User: How does a binder cover a hydrophobic patch that is ringed with charged and polar side chains? That is the problem on this largely helical face of an HPr family phosphocarrier protein from Thermoprotei.

The target sequence: MTVEASFKILNRLGLHARPAALFVKTCRKFKSKIVIFKGDRMADAKNILQVLALDVNQGDEIKVVIEGEDEKEAYMEIENLIKKVLPEVDRG

The starting minibinder, 93 residues long: DERLRRFARAFERFFEGLSDKARESLERLLEKLESGDDGFARALLEALKAGHDPDAVYENVRAFAKAALEDDELSREMTEEPQDELIDFLMNL

This is the structural model for those sequences.
């Protein structure tokens, strides 16, 4: 099974700089495979180079696809990160 | 390391602007880039030093990431461990 969800990116810097590092670090905690999509482009969420290169900005929508033993736990933490943590730590 | 000293002299103003934690992470990243010449490490530093604005540094890191993904030799060197140091660098900016 897999978990798929889409999120609007709310924080000022999107997935650049420190927010991107925090996102990747969070995803690396889980055993599940985690892939994010911006339109037709994709990045392995555990690869900081791919996430930075995806060019995700404030207001963009991303799709997150999670597959693995801990996919539900990963989804819950990623959702909390995108909706609550990133907007608080990236206040501009 | 004599290689790190050369980089610190060549990019002195950039290094002086970093917090201690960011500097330590960057230095560990440069040590983990195992190229026999300075090419990859220099390309990273050139991208970073072009930013005189804190927000511009973020853009330059993105440009480096794109270049690294397109270069086979750079991609091979930027394994999980150098990526950990880049992550730590970004967390401490």
């Amino acid at each position: 099974m897999t978990v798929e969800a889409s999120f609007k990116i709310l924080n000022r810097l999107g997935l650049h700089a420190r927010p991107a590092a925090l996102f990747v670090k969070t995803c690396r905690k889980f055993k599940s495979k985690i892939v994010i999509f911006k339109g037709d482009r994709m990045a392995d969420a555990k690869n900081i180079l791919q996430v930075l290169a995806l060019d995700v900005n404030q207001g963009d929508e991303i799709k997150v696809v999670i597959e693995g033993e801990d996919e539900k736990e990963a989804y819950m933490e990623i959702e909390n990160l995108i909706k609550k943590v990133l907007p608080e730590v990236d206040r501009g | 390391d004599e290689r790190l000293r050369r980089f610190a002299r060549a990019f002195e103003r950039f290094f002086e602007g970093l917090s201690d934690k960011a500097r330590e992470s960057l230095e560990r990243l440069l040590e983990k880039l195992e190229s026999g010449d300075d090419g990859f490490a220099r390309a990273l530093l050139e991208a970073l030093k072009a930013g005189h604005d804190p927000d511009a540094v973020y853009e330059n890191v993105r440009a480096f990431a794109k270049a690294a993904l397109e270069d086979d030799e750079l991609s091979r060197e930027m394994t999980e461990e150098p990526q950990d140091e880049l992550i730590d660098f970004l967390m401490n900016l």

Advisor: It has to bury nonpolar surface while leaving polar groups with partners or access to water. Here the target offers Ala17, Ala21, Ile48, Leu49 and Leu52 for packing, with Arg18, Arg28 and Asp55 nearby, and the binder meets them mainly through helices 5 and 7. All structures and binding changes discussed here are computed predictions, not laboratory measurements.

User: Each trial mutates the parent sequence, meaning the best binder so far. What does Glu80Trp do?

Advisor: It is predicted to be very harmful. The binder's Glu80, on helix 7, only grazes target Arg28, yet with tryptophan there is no reliable placement of the binder. So slight a contact does not explain the loss.

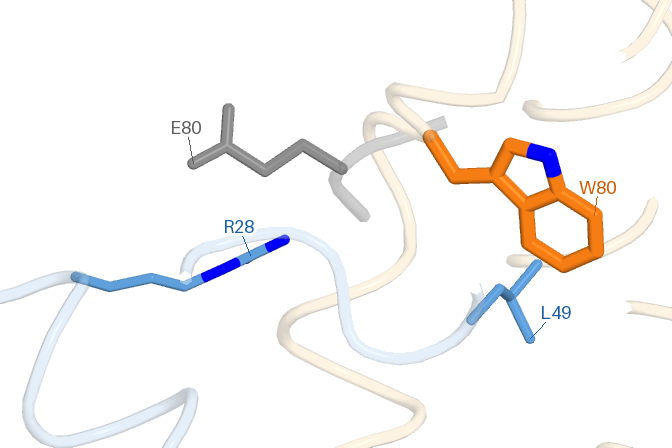
Glu80Trp near target Arg28 and Leu49, with the old side chain in gray, the new one in orange and target residues in blue. In every panel, a dashed line is a polar contact in that particular model; the text goes by what most predictions agree on, which may be fewer bonds.

User: What about Leu90Arg, on the same helix?

Advisor: This variant is predicted to bind far worse. Leucine rests against target Ala17, Ala21 and Ile48, whereas arginine leaves the binding mode uncertain. Those nonpolar side chains probably cannot compensate a charge for the water it sheds.

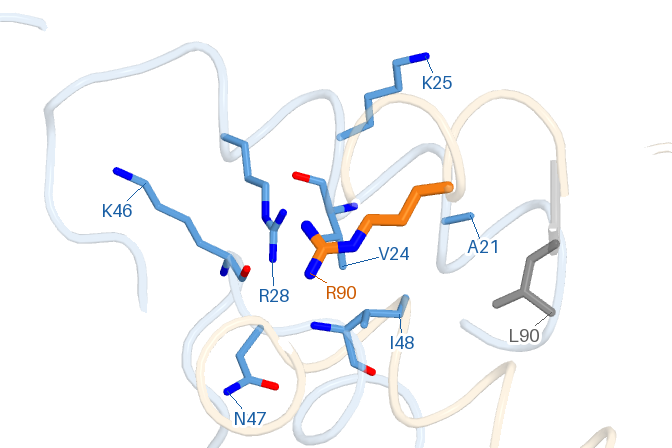
Leu90Arg with target residues including Ala21, Val24, Lys25 and Ile48.

User: And Gln83Leu?

Advisor: It is expected to reduce affinity sharply. Glutamine, also on helix 7, hydrogen bonds to target Arg28 and the backbone of target Ile48, while lying against target Asn47 and Ile48. A leucine side chain can form neither bond, which may be why no dependable complex emerges.

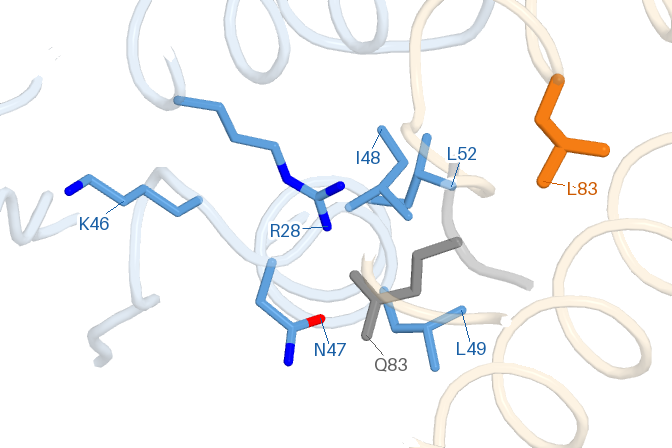
Gln83Leu beside target Arg28, Asn47, Ile48 and Leu49.

User: How does Leu90Ile fare?

Advisor: The modelled interface improves, and this becomes the parent sequence. Isoleucine stays against target Ala17 and Ala21 but drops the contact with target Ile48. Elsewhere, binder Lys66 gains a salt bridge to target Asp55. Branching closer to the backbone may seat the binder a little differently while keeping this spot nonpolar.

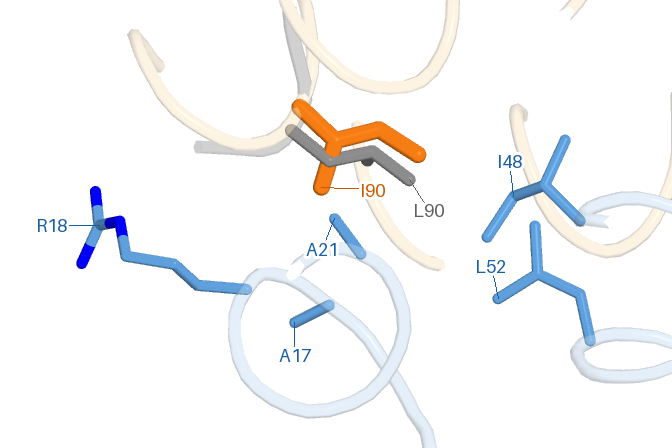
Leu90Ile among target Ala17, Arg18, Ala21, Ile48 and Leu52.

User: What happens with Tyr58Glu, on helix 5?

Advisor: It is predicted to bind worse. Glutamate touches target Ala17 just as tyrosine does, but binder Ile87 loses contact with target Arg28, and binder Asp88 loses a salt bridge to target Lys25. Trading a ring for a charge seems to disturb the fit as far away as helix 7.

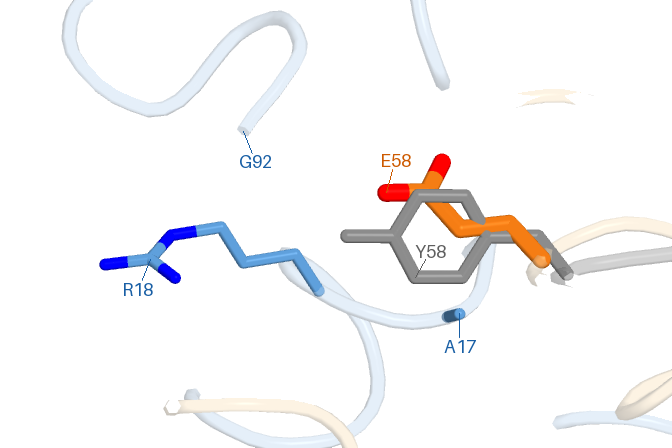
Tyr58Glu with target Ala17, Arg18 and Gly92.

User: And the trial with Glu80Leu?

Advisor: The modelled interface deteriorates badly. In the parent sequence, the backbone of Glu80 hydrogen bonds to target Arg28, while leucine has no lasting contact. Binder Gln83 also lets go of target Arg28 and its packing against Ile48, and binder Ala65 leaves target Leu52. New contacts, such as binder Leu86 against target Ile48, apparently do not compensate.

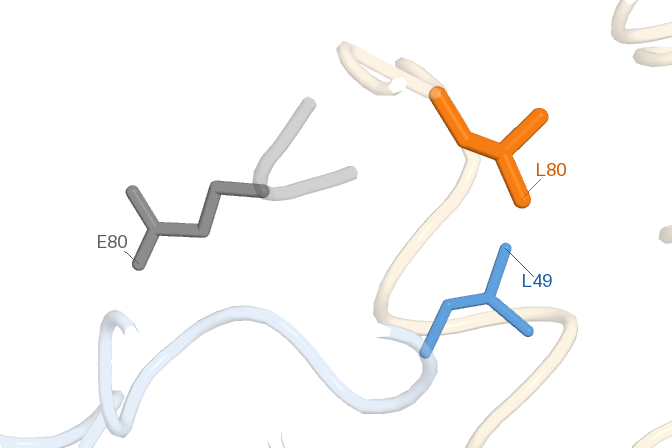
Glu80Leu shown with target Leu49.

User: What does Tyr58Arg do?

Advisor: A large drop in affinity is expected. Arginine extends the contact with target Ala17 to target Leu13 and His16, but brings its positive charge close to target Arg12. Binder Arg62 and Lys66 both lose their salt bridges to target Asp55. The electrostatic cost plausibly outweighs the extra packing.

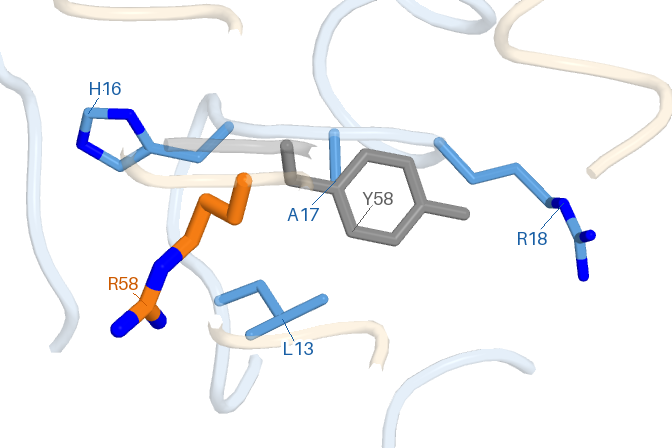
Tyr58Arg beside target Leu13, His16, Ala17 and Arg18.

User: What about Leu69Tyr, further along helix 5?

Advisor: That mutation is predicted to be very harmful. Leucine lies against target Leu49 and Gln50. Tyrosine instead meets target Arg41 and Ala53 and hydrogen bonds to the backbone of target Met42. Despite other new contacts, binder Ala65 loses target Leu52 and binder Gln83 loses its bond to target Arg28, suggesting that the large ring displaces the binder.

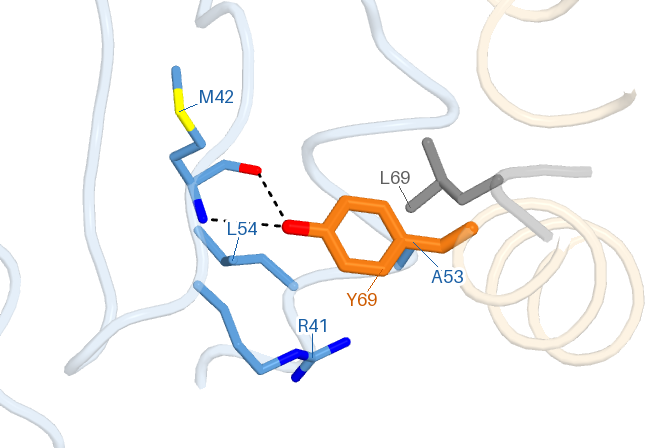
Leu69Tyr with target Arg41, Met42, Ala53 and Leu54.

User: And Ala65Leu?

Advisor: It is predicted to bind much worse. This helix 5 alanine nestles against target Leu49 and Leu52, and the leucine variant cannot be placed with confidence. There is probably room for little more than a methyl group.

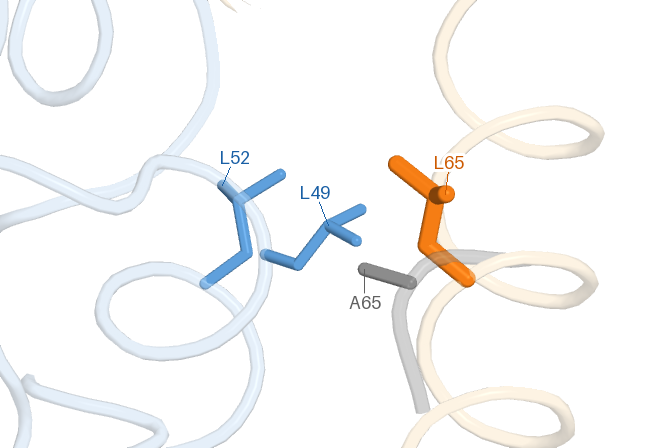
Ala65Leu next to target Leu49 and Leu52.

User: How does Glu80Met compare with the parent sequence?

Advisor: It is expected to reduce affinity greatly. The backbone bond to target Arg28 disappears, and methionine finds no steady partner. Helix 5 gains some contacts, but binder Ala65, Lys66 and Leu69 lose target Leu52, Asp55 and Leu49, respectively. Since tryptophan, leucine and methionine all fare poorly, glutamate's charge or polarity may matter, though a backbone bond alone cannot show why.

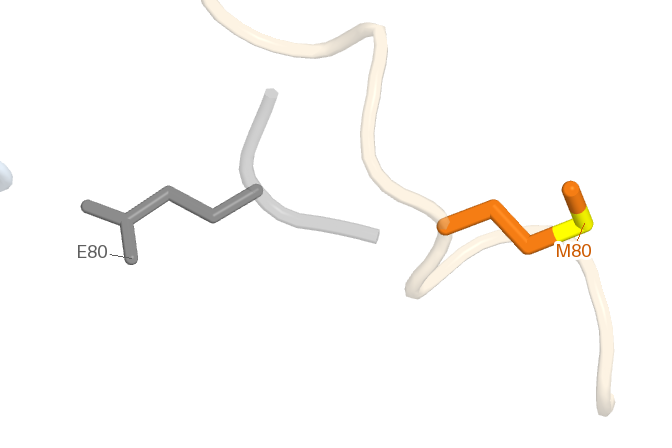
Glu80Met, with no target residue near enough to be drawn.

User: What is the effect of Gln83Tyr?

Advisor: The modelled interface deteriorates severely. Glutamine's bonds to target Arg28 and the Ile48 backbone give way to a complex with no well-defined arrangement. Together with the leucine result, this suggests that the site needs both the size and the bonding geometry of the amide.

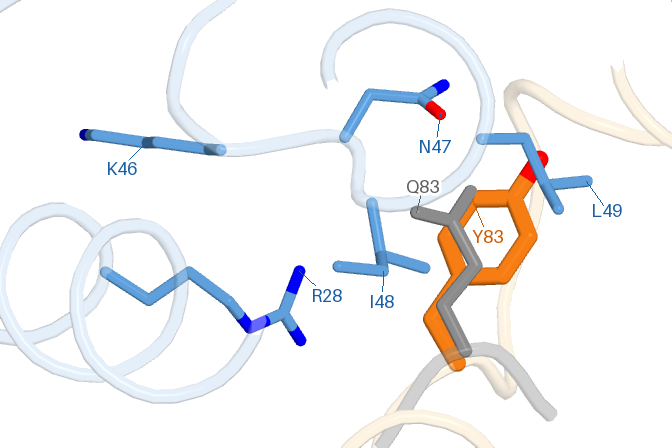
Gln83Tyr among target Arg28, Lys46, Asn47, Ile48 and Leu49.

User: And Tyr58Asp?

Advisor: It is predicted to be harmful. Tyrosine packs against target Ala17, whereas the short aspartate only brushes target His16 and Ala17. Charges of either sign lose out here, so a neutral ring appears to suit this spot better.

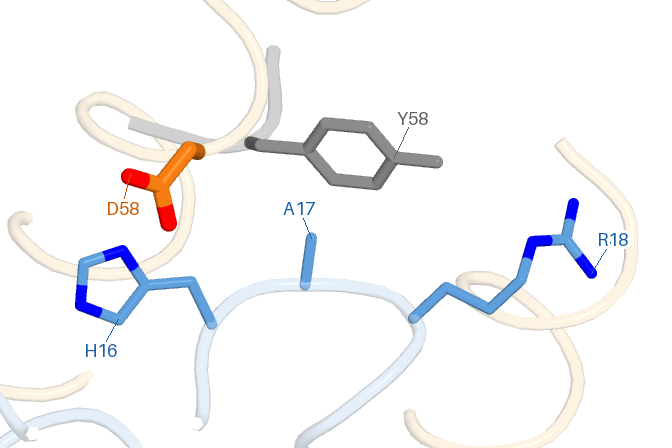
Tyr58Asp near target His16, Ala17 and Arg18.

User: What about Leu93Pro, at the binder's C terminus?

Advisor: Much worse binding is predicted. This loop leucine makes only glancing contact with target Arg18, yet proline leaves no trustworthy binding mode. Proline restricts the backbone and removes an amide hydrogen, but the contacts do not account for so large an effect.

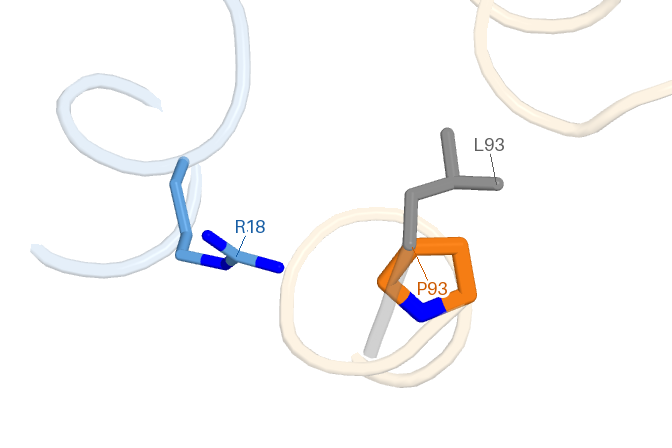
Leu93Pro beside target Arg18.

User: How does Met78Asn fare?

Advisor: It is expected to reduce affinity steeply. Methionine reaches from the loop before helix 7 to target Leu49, and with asparagine the binder's position becomes uncertain. A short polar amide is probably a poor cover for that leucine.

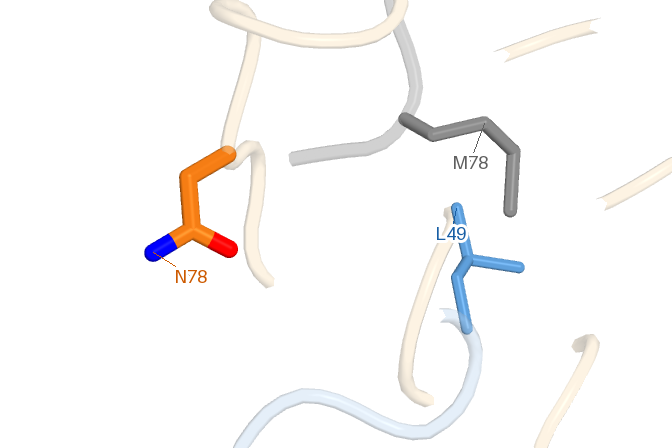
Met78Asn shown with target Leu49.

User: And Leu69Val?

Advisor: This mutation is predicted to be helpful, and it joins Leu90Ile in the parent sequence. Valine keeps the contacts with target Leu49 and Gln50 and adds target Ala53. Binder Phe64 now reaches target Leu49 and binder Tyr58 hydrogen bonds to target Arg18, although binder Lys66 loses its salt bridge to target Asp55. A compact side chain may let helix 5 settle in a way that bulky tyrosine prevents.

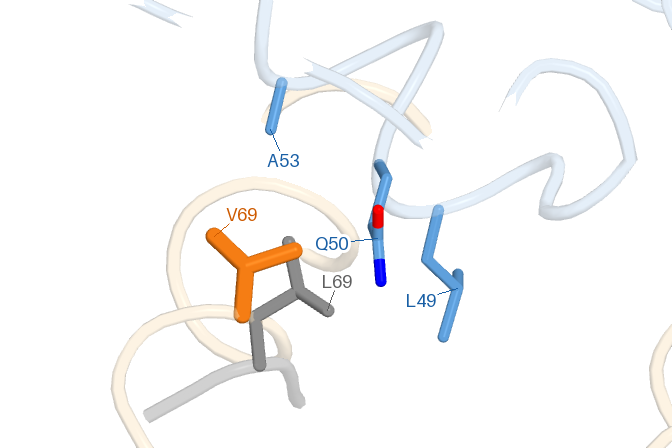
Leu69Val with target Leu49, Gln50 and Ala53.

User: What does Leu93Gln do?

Advisor: The modelled interface deteriorates greatly. The backbone of binder Leu93 now hydrogen bonds to target Arg18, and glutamine keeps no stable contact. Binder Tyr58 also loses its bond to that arginine, and binder Arg62 comes away from target His16. Leucine may position the chain end better than glutamine or proline can.

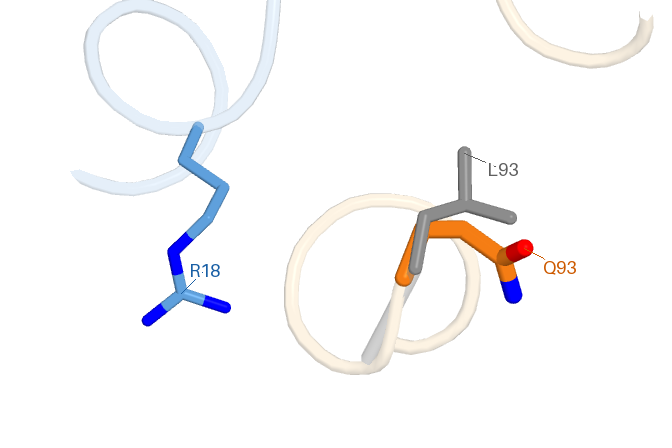
Leu93Gln beside target Arg18.

User: What about Asp72Pro, on helix 6?

Advisor: It is predicted to bind worse. Neither residue has a persistent contact with the target. Binder Lys66 regains its salt bridge to target Asp55, while binder Tyr58 loses its bond to target Arg18. The effect is presumably indirect, perhaps through proline altering the helix.

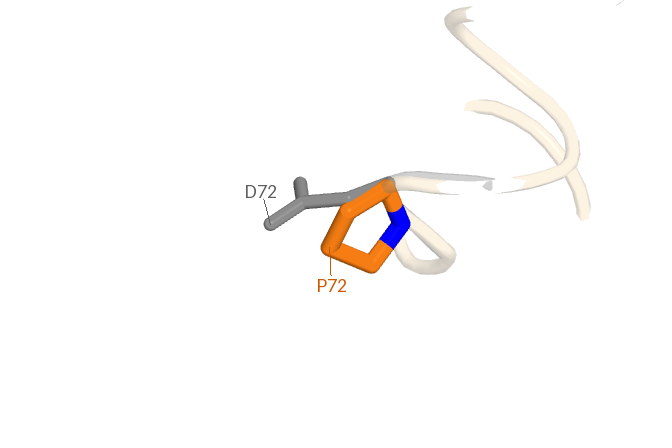
Asp72Pro, with no target residue near enough to be drawn.

User: Which design is best overall?

Advisor: The one carrying Leu90Ile and Leu69Val, which is predicted to bind far better than the starting design and has a confidently modelled interface.

Its sequence: DERLRRFARAFERFFEGLSDKARESLERLLEKLESGDDGFARALLEALKAGHDPDAVYENVRAFAKAAVEDDELSREMTEEPQDELIDFIMNL

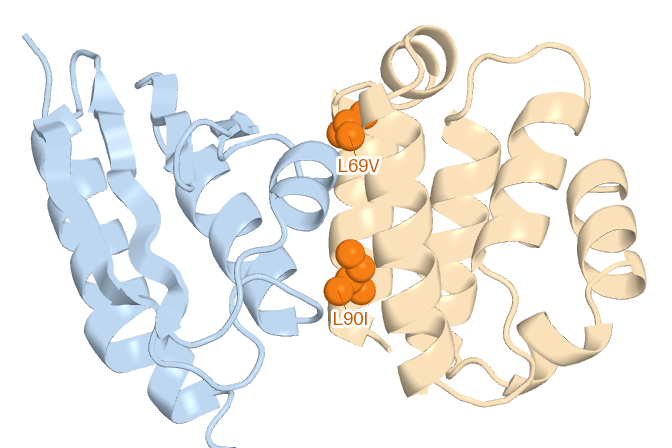
The whole final complex, with the target in pale blue, the binder in pale orange and the Leu69Val and Leu90Ile side chains as orange spheres.

User: So what does this target want from a binder?

Advisor: The predictions favor a closely fitted nonpolar center. Binder Phe64, Ala65, Val69 and Met78 gather around target Leu49, with small side chains preferred at 65 and 69. Binder Ile87, Ile90 and Met91 together cover target Ala17, Ala21, Leu22, Val24 and Ile48.

Around that center, they favor specific polar partners. Binder Gln83 links target Arg28 to the backbone of target Ile48, while binder Asp84 and Arg62 pair with target Arg28 and Asp55, respectively. Binder Tyr58 and the backbone at 91 and 93 engage target Arg18. The roles of binder positions 62, 64, 84, 87 and 91 rest on modelled contacts alone, since no trial mutates them.

The predictions argue against charge at binder positions 58 or 90, extra bulk at 65 or 69, a short polar residue at 78, leucine or tyrosine at 83, and proline at 72. They also favor keeping binder Glu80 and Leu93, even though both bond to the target through their backbones.